Interviewer: The target is a viral N-acetyltransferase, with this sequence: MFSVKYFPNVDIDLLAEMASRLYDSYEYPRLEFSKREYLERVLLEGTTGSMFMCFEGDTPVGGITVSESMYDMHFNGTGQHVLNFVVLPHKHSAKIVRLLLNEHRTTLIRGGKDTWYSTTHRRDFYTLTTKYWRINV

The starting minibinder is: MELRTEARYAGQVIPVRVVVEDGIARITVGDEVDEAPLTAPIDKDALSERFGRAKERQVARSARRGDDPATLARKLDRIAYALLIVLQV

Co-folded model of the target and the binder:
Amino acid sequence: MFSVKYFPNVDIDLLAEMASRLYDSYEYPRLEFSKREYLERVLLEGTTGSMFMCFEGDTPVGGITVSESMYDMHFNGTGQHVLNFVVLPHKHSAKIVRLLLNEHRTTLIRGGKDTWYSTTHRRDFYTLTTKYWRINV
Amino acid sequence: MELRTEARYAGQVIPVRVVVEDGIARITVGDEVDEAPLTAPIDKDALSERFGRAKERQVARSARRGDDPATLARKLDRIAYALLIVLQV
Repeated sequence: MFSVKYFPNVDIDLLAEMASRLYDSYEYPRLEFSKREYLERVLLEGTTGSMFMCFEGDTPVGGITVSESMYDMHFNGTGQHVLNFVVLPHKHSAKIVRLLLNEHRTTLIRGGKDTWYSTTHRRDFYTLTTKYWRINV
Repeated sequence: MELRTEARYAGQVIPVRVVVEDGIARITVGDEVDEAPLTAPIDKDALSERFGRAKERQVARSARRGDDPATLARKLDRIAYALLIVLQV
């Protein structure tokens, strides 16, 4: 049974724990970064934003960090970037990601203020893709 | 070794850096600089104190421009906490 908790301010200790476990669980971050470099990227980029954490029972199994609301020149109004995914290996990892992103969208709808959000996905070694969606319009 | 981030506040970008060289952590918060020895194990209280000194001076600069010093100080404190975690790895 999964539940998602919203942290309006990132829980730095929980995020550090998840980032550390993710680094130890996947090969890709170890190919690109030392553990310190990875924690630097996840923690320092996200500390002023918010976080969503998915729990299986009482066990955190995955999370996202989200930037504070900001302007982008392409949109009328503020929005948020989903910054990092810290989802551990799990047979239901795709569901965990969907639950996290759905909860973020729900908070944007309830807030009614932001007009866009983005996600970034690595497609391969050379390519990152950022997608933007409109919301509350 | 160099750690970089920033605090976005009141239309400003306040850079935060820690540069470790020759056993010294040089801490930059905006225009303010301080230093602490980087020991093994890390002396968290010493690093926090020196970060706090640079932070207080930078917050005072920002407050003179009409900024909310409490909000900026809280952001910088959270960044300092995250930096200490990273340095301990």

Designer: Every structure and outcome here is a computed prediction about the interface, not a measurement.

Interviewer: The first mutant changes the binder's alanine 36 to leucine and alanine 63 to arginine. What happens?

Designer: Predicted binding is greatly improved, and this becomes the running best. Neither position, in strand 4 and helix 1 respectively, holds a target contact before or after. Elsewhere, binder Lys44 gains a salt bridge to target Asp13, while binder Arg78 hydrogen-bonds to the backbone of target Gly46 and rests against Thr47. Binder Leu3 leaves target Glu40, and binder Lys75 loses its salt bridge to target Glu68. The effect seems indirect, and neither mutation can be credited alone.

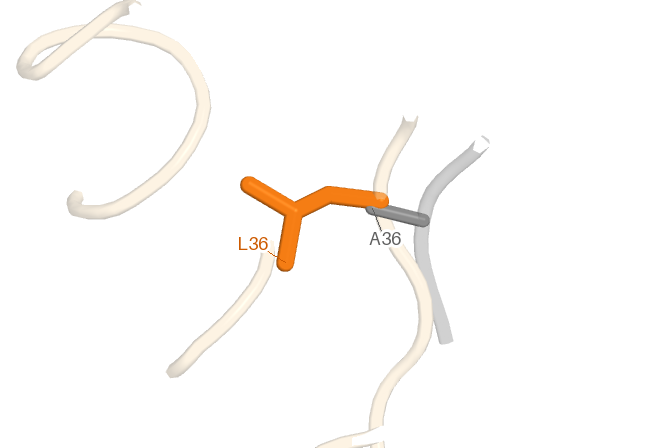
Binder alanine 36 to leucine, old binder overlaid on the new pose, with no target residue in range; close-ups show old side chains gray, new ones orange and target residues blue. Throughout, dashed lines are the polar contacts of just the one model drawn; the discussion ignores those that don't recur across predictions.

Interviewer: What about valine 13 to threonine with aspartate 31 to glutamate?

Designer: Computed binding goes down sharply. These binder positions, in strand 2 and a loop, make no lasting target contact in either form. The new Lys44 and Arg78 contacts disappear, although binder Leu3 and Thr5 pick up target Glu40 and Leu44. Threonine is more polar than valine and might unsettle the binder's sheet, but that is conjecture.

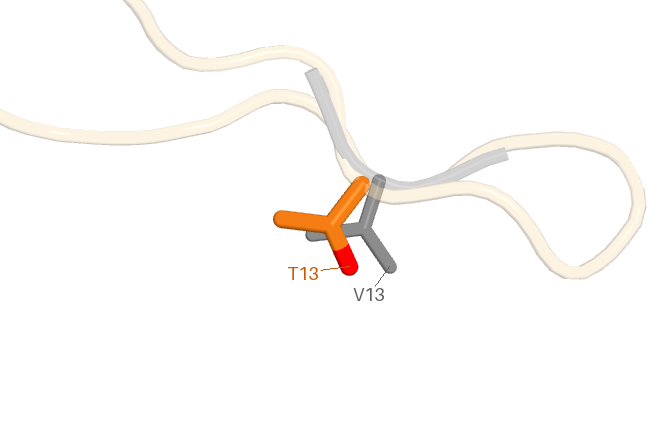
Binder valine 13 to threonine, old binder overlaid on the new pose, with no target residue nearby.

Interviewer: And proline 37 to glutamate, in strand 4?

Designer: That is predicted to be very harmful. Neither residue engages the target. Binder Ile85 gains contact with target Ala16, but binder Lys44 loses its salt bridge. Proline restricts the backbone, so removing it may loosen the binder's shape.

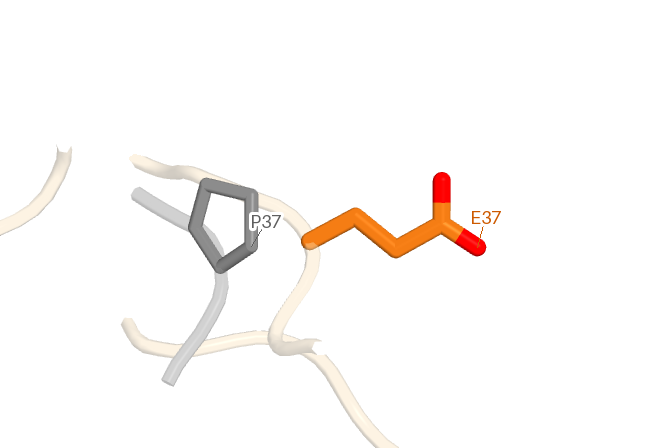
Binder proline 37 to glutamate, old binder overlaid on the new pose, with no target residue nearby.

Interviewer: How does glutamine 12 to arginine fare?

Designer: Predicted binding is strongly reduced, though this strand 2 position stays off the interface. The binder loses the Lys44 salt bridge, Arg78's bond to target Gly46 and Val86's contact with target Leu39, while its Leu3 and Lys75 recover their starting partners. Why the added charge does this is unclear.

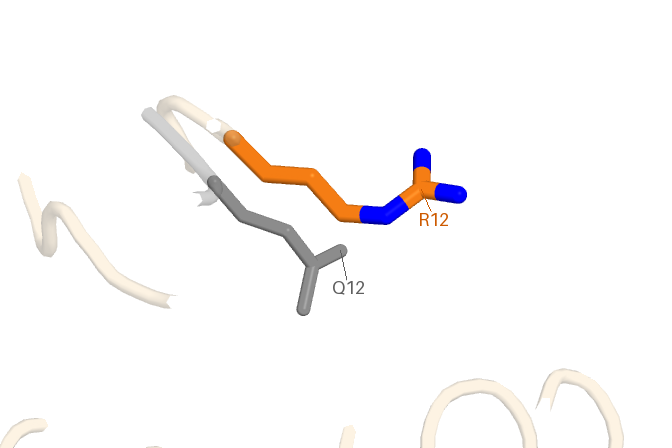
Binder glutamine 12 to arginine, old binder overlaid on the new pose, with no target residue nearby.

Interviewer: Suppose aspartate 31 to glutamate is made alone.

Designer: Predicted binding is essentially unchanged, and the mutation is not kept. The loop retains its negative charge and still has no target partner. This points to threonine 13, alone or in combination, as the earlier pair's problem.

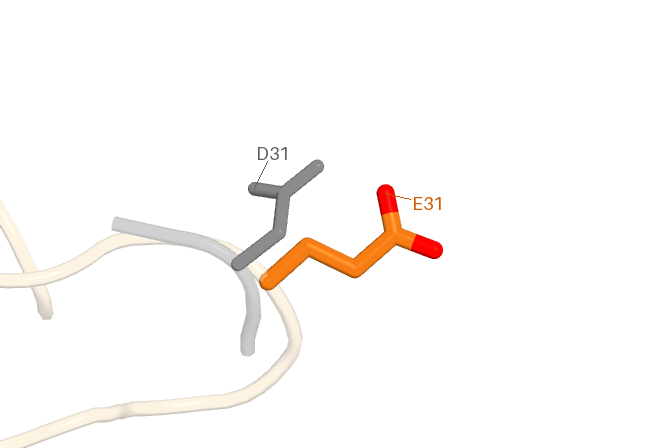
Binder aspartate 31 to glutamate, with no target residue nearby.

Interviewer: What does glutamate 21 to arginine do?

Designer: It is computed to be unfavorable. The mutation reverses a charge in strand 2, away from the target, and the contacts offer no explanation.

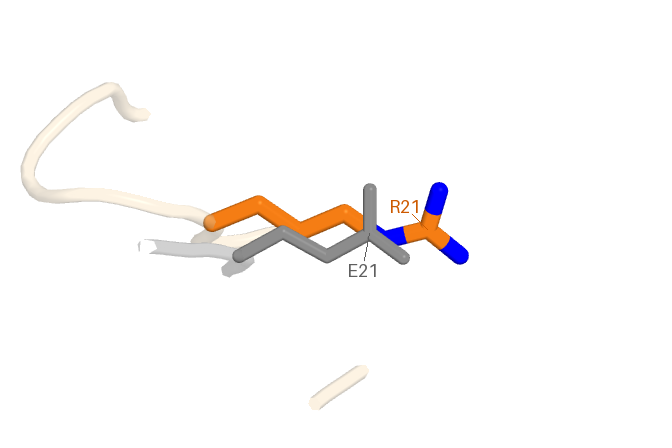
Binder glutamate 21 to arginine, with no target residue nearby.

Interviewer: What if glutamine 12 to arginine is paired with threonine 39 to aspartate, in a loop?

Designer: Computed binding goes down, though less steeply than with arginine 12 alone. Neither position engages the target, while binder Val89 gains contact with target Leu39. The aspartate might partly offset the added positive charge.

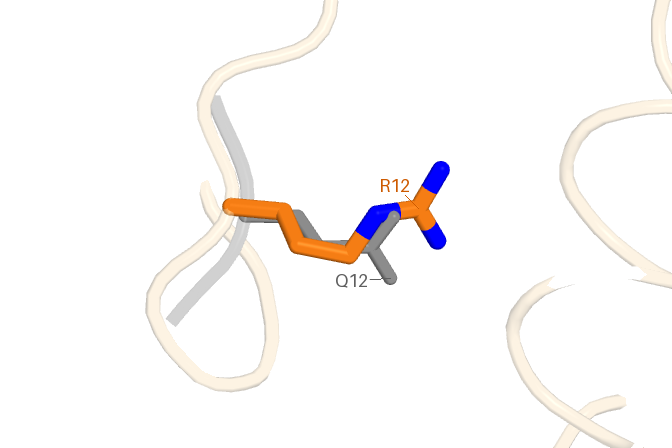
Binder glutamine 12 to arginine, with no target residue nearby.

Interviewer: And tyrosine 9 to phenylalanine with glutamate 49 to alanine?

Designer: The pair is predicted to be harmful. It removes a hydroxyl from strand 1 and a charge from helix 1, both off the interface. Binder Val89 again reaches target Leu39, which doesn't account for the decline.

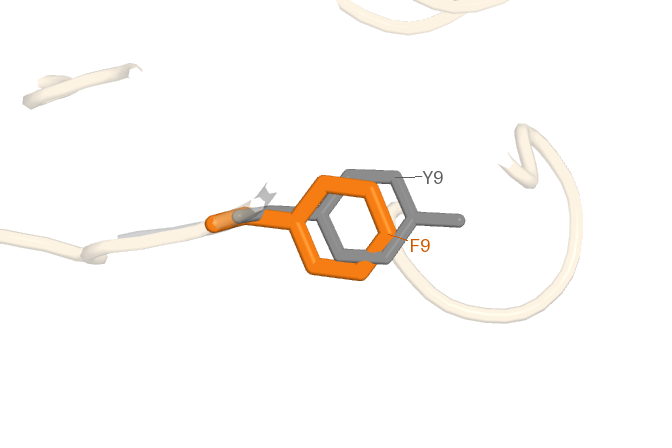
Binder tyrosine 9 to phenylalanine, with no target residue nearby.

Interviewer: What comes of the binder's aspartate 68 to serine?

Designer: Computed binding goes up a great deal, making this the running best, with Leu36 and Arg63 retained. The loop residue has no target partner before or after. However, binder Arg50 now lies against target Glu40 and forms a salt bridge with it, despite approaching the positive target Arg36. Binder Met1, Thr5 and Lys44 lose their contacts with target Arg36, Leu44 and Asp13, so the Lys44 bridge appears dispensable. Perhaps the neutral serine lets the neighboring helices settle differently.

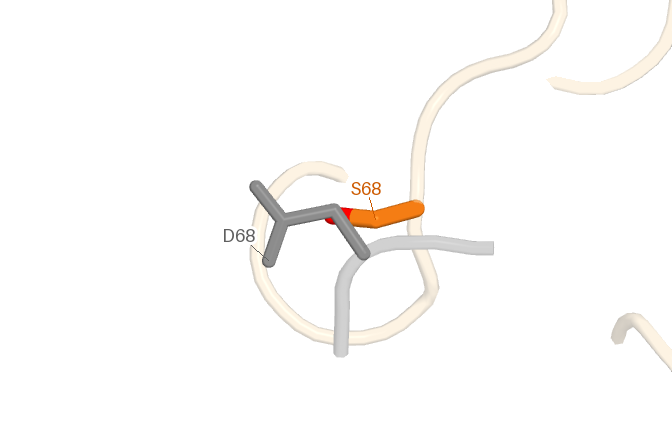
Binder aspartate 68 to serine, with no target residue nearby.

Interviewer: How about arginine 74 to asparagine, in helix 2?

Designer: It is predicted to be harmless, but the running best stands. Neither side chain engages the target, so this charge seems unnecessary. Binder Val86 loses its backbone hydrogen bond to target Arg36 at no evident cost.

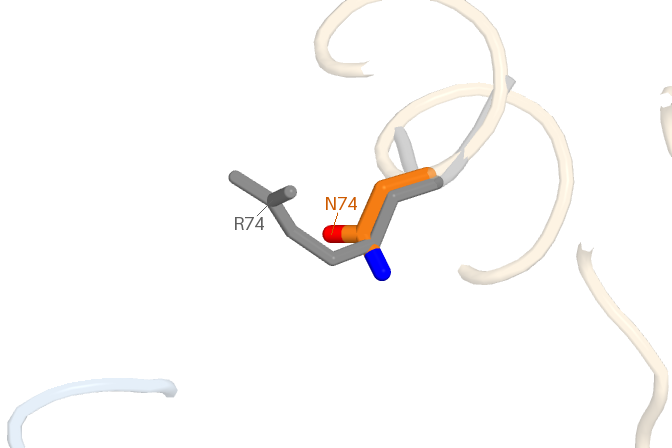
Binder arginine 74 to asparagine, with no target residue nearby.

Interviewer: In the same helix, what about arginine 78 to tryptophan with alanine 82 to glutamine?

Designer: Predicted binding is severely reduced, and the binder can no longer be placed reliably. Its Arg78 had hydrogen-bonded to the backbone of target Val10 and Thr47 and lain along Ile12, while its Ala82 fitted against target Leu43. A rigid tryptophan probably cannot reproduce those bonds, and glutamine may crowd a greasy spot. Either could be responsible.

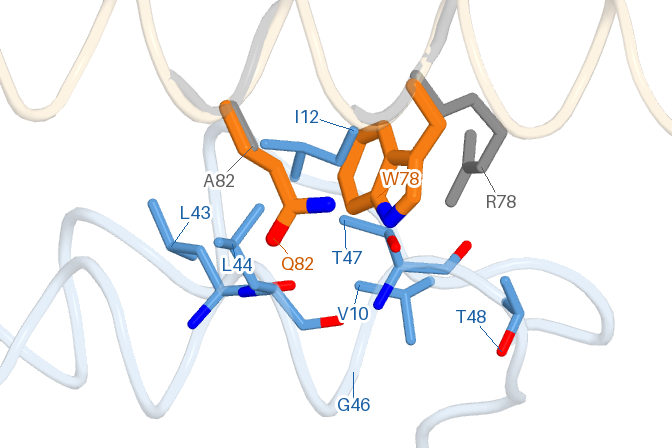
Binder arginine 78 to tryptophan and alanine 82 to glutamine, overlaid on the earlier pose, with target Val10, Ile12, Leu43 and Thr47 among those drawn.

Interviewer: And arginine 61 to glutamate, in helix 1?

Designer: Predicted binding stays about level, so it is not adopted. The arginine only grazes target Thr48, the glutamate loses that touch, and binder Arg78 gains contact with target Thr47. So marginal a position apparently accepts either charge.

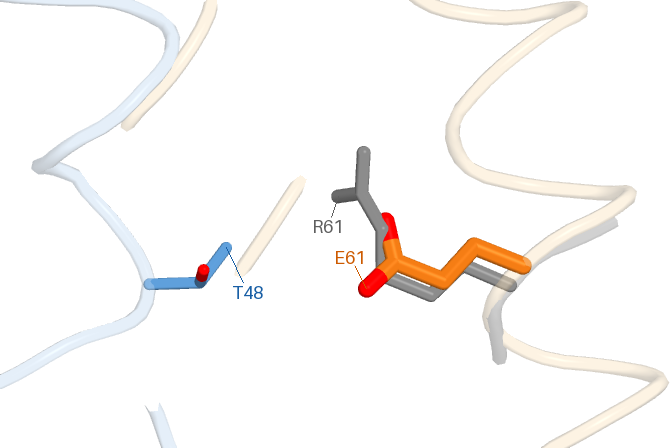
Binder arginine 61 to glutamate, beside target Thr48.

Interviewer: What happens with leucine 87 to valine and valine 89 to threonine?

Designer: Together they are computed to be neutral, and are not kept. Both positions, at the end of helix 2 and just beyond, retain backbone hydrogen bonds to target Arg36, which need no particular side chain. Threonine, shaped like valine, still nestles against target Lys35 and Arg36, and adds target Leu39 as binder Val86 loses it.

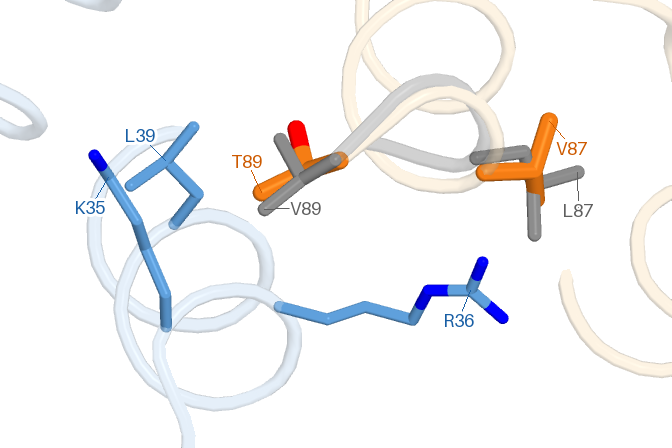
Binder leucine 87 to valine and valine 89 to threonine, with target Lys35, Arg36 and Leu39.

Interviewer: What about arginine 65 to glycine with tyrosine 81 to lysine?

Designer: That is computed to be highly unfavorable. Binder Arg65, in helix 1, had lain against target Glu68, salt-bridged to it and hydrogen-bonded to the backbone of Ser69; glycine does none of this. Binder Tyr81, in helix 2, had covered target Ile12 and Asp13 and hydrogen-bonded to the latter, whereas lysine offers only a salt bridge to Asp13. That seems insufficient compensation, though the blame cannot be divided.

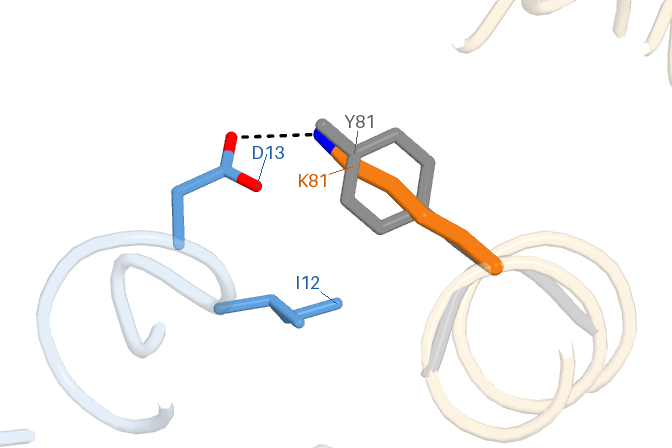
Binder tyrosine 81 to lysine, with target Ile12 and Asp13.

Interviewer: And isoleucine 79 to valine, in helix 2?

Designer: Predicted binding is roughly unchanged, and the running best keeps isoleucine, which sits against target Leu44. The shorter valine only brushes target Leu44 and Thr47, and binder Arg50 sits less snugly on target Glu40. A little less hydrophobic bulk seems tolerable here.

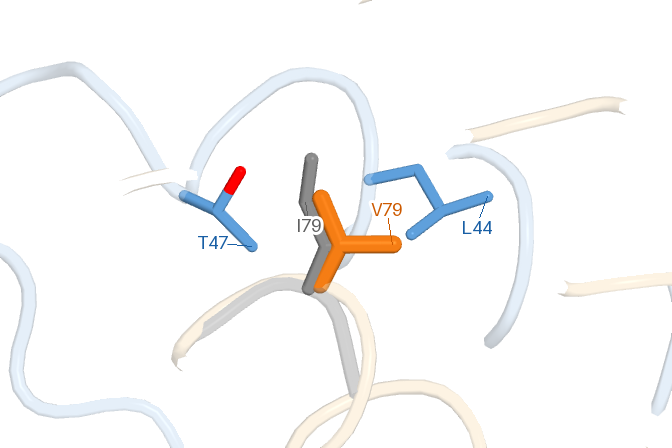
Binder isoleucine 79 to valine, with target Leu44 and Thr47.

Interviewer: How do lysine 75 to phenylalanine and arginine 78 to glutamate fare?

Designer: Computed binding drops steeply, with no dependable placement of the binder. In helix 2, Lys75 had rested on target Thr48 and salt-bridged to target Glu68, which uncharged phenylalanine cannot do. Glutamate cannot donate Arg78's hydrogen bonds to the target backbone. Both mutants that replace Arg78 fare badly, suggesting it matters, but neither isolates it.

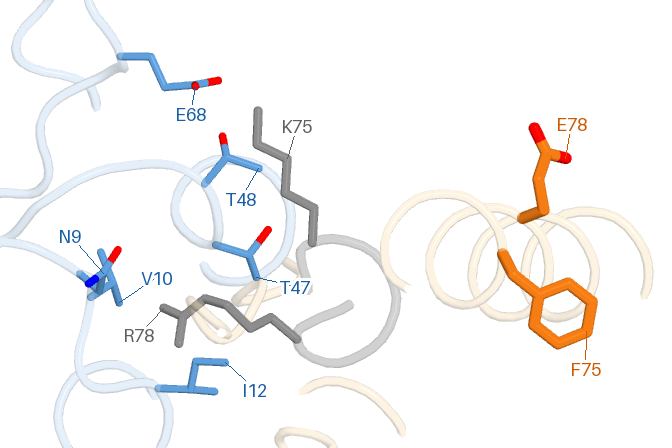
Binder lysine 75 to phenylalanine and arginine 78 to glutamate, overlaid on the earlier pose, with target Val10, Thr47, Thr48 and Glu68 among those drawn.

Interviewer: What about alanine 54 to valine with valine 86 to methionine?

Designer: They are predicted to be very harmful, leaving the binder's position uncertain. Binder Ala54, in helix 1, had skimmed target Leu44, and binder Val86, in helix 2, had tucked against target Arg36, Leu39 and Glu40. Both replacements are larger, so crowding at either site is plausible.

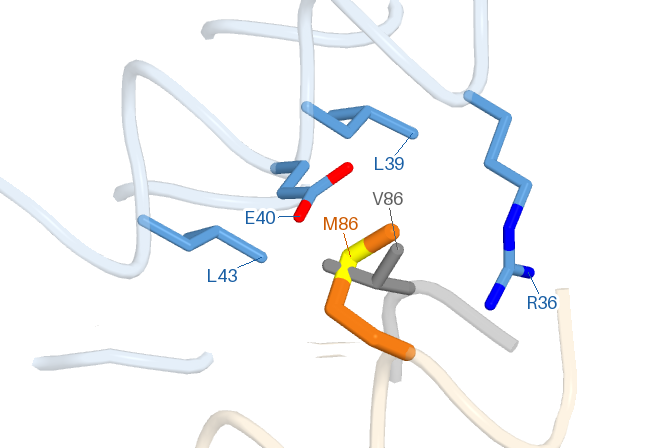
Binder valine 86 to methionine, with target Arg36, Leu39, Glu40 and Leu43.

Interviewer: And aspartate 31 to glutamate, now alongside binder Ser68?

Designer: Again it is predicted to be harmless, and is not kept. Neither acidic residue in this loop engages the target.

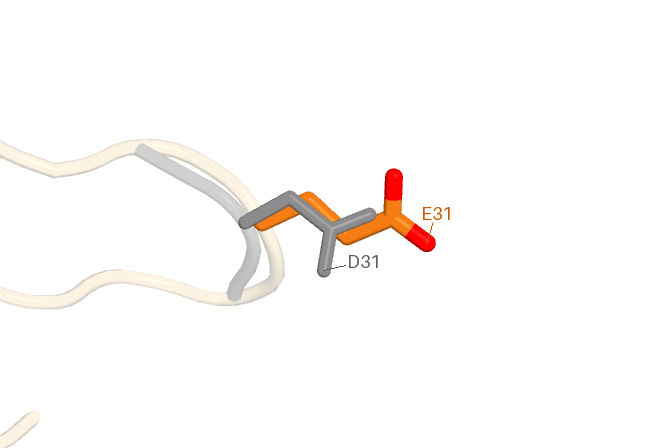
Binder aspartate 31 to glutamate, with no target residue nearby.

Interviewer: What does valine 86 to phenylalanine do?

Designer: Predicted binding is greatly reduced. The ring keeps valine's neighbors, target Arg36, Leu39 and Glu40, and reaches Leu44, but the backbone hydrogen bond to Arg36 goes. Binder Ala82 loses target Leu43, and binder Arg50 no longer rests on target Glu40. The extra bulk probably props the surfaces apart, which would also fit the methionine result.

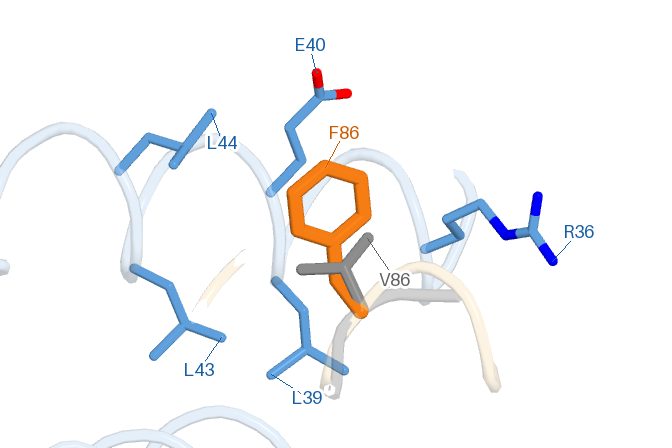
Binder valine 86 to phenylalanine, with target Arg36, Leu39, Glu40, Leu43 and Leu44.

Interviewer: Which design is best overall?

Designer: The one carrying alanine 36 to leucine, alanine 63 to arginine and aspartate 68 to serine. Its predicted binding is far above the start, with a confidently modelled interface, although none of these residues makes a steady contact itself. Its sequence is: MELRTEARYAGQVIPVRVVVEDGIARITVGDEVDELPLTAPIDKDALSERFGRAKERQVARSRRRGDSPATLARKLDRIAYALLIVLQV

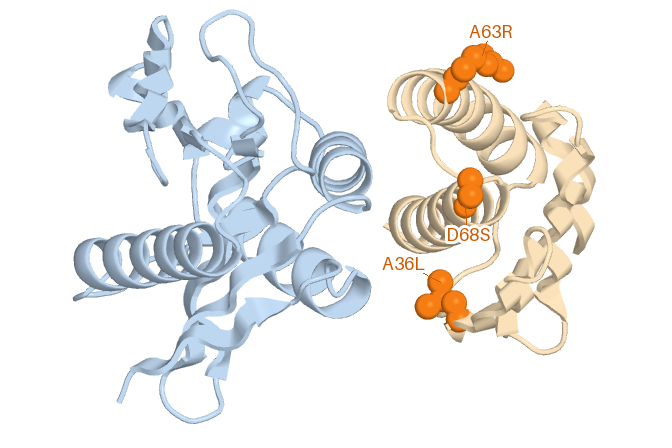
The final complex, target pale blue and binder pale orange, with side chains that differ from the start as orange spheres.

Interviewer: So what does this target want from a binder?

Designer: The predictions favor a helix presenting closely fitting hydrophobic side chains. Binder Ile79, Ala82, Leu83, Ile85 and Val86 cover the patch around target Ala16, Leu39, Leu43 and Leu44, with position 86 best kept compact. Binder Tyr81 supplies a ring for target Ile12 and a hydrogen bond to Asp13, while the binder's tail offers backbone bonds to target Arg36.

Around that core they favor long, positive binder side chains: Arg50 for target Glu40, Arg65 and Lys75 for target Glu68, and Arg78 for the backbone of target Val10 and Thr47. Several of these preferences rest only on modelled contacts or paired mutations.

The predictions argue against bulk at binder position 86, against stripping those positive groups, and against treating distant positions as free, since replacing binder Gln12, Glu21 or Pro37 lowers computed binding without any direct contact.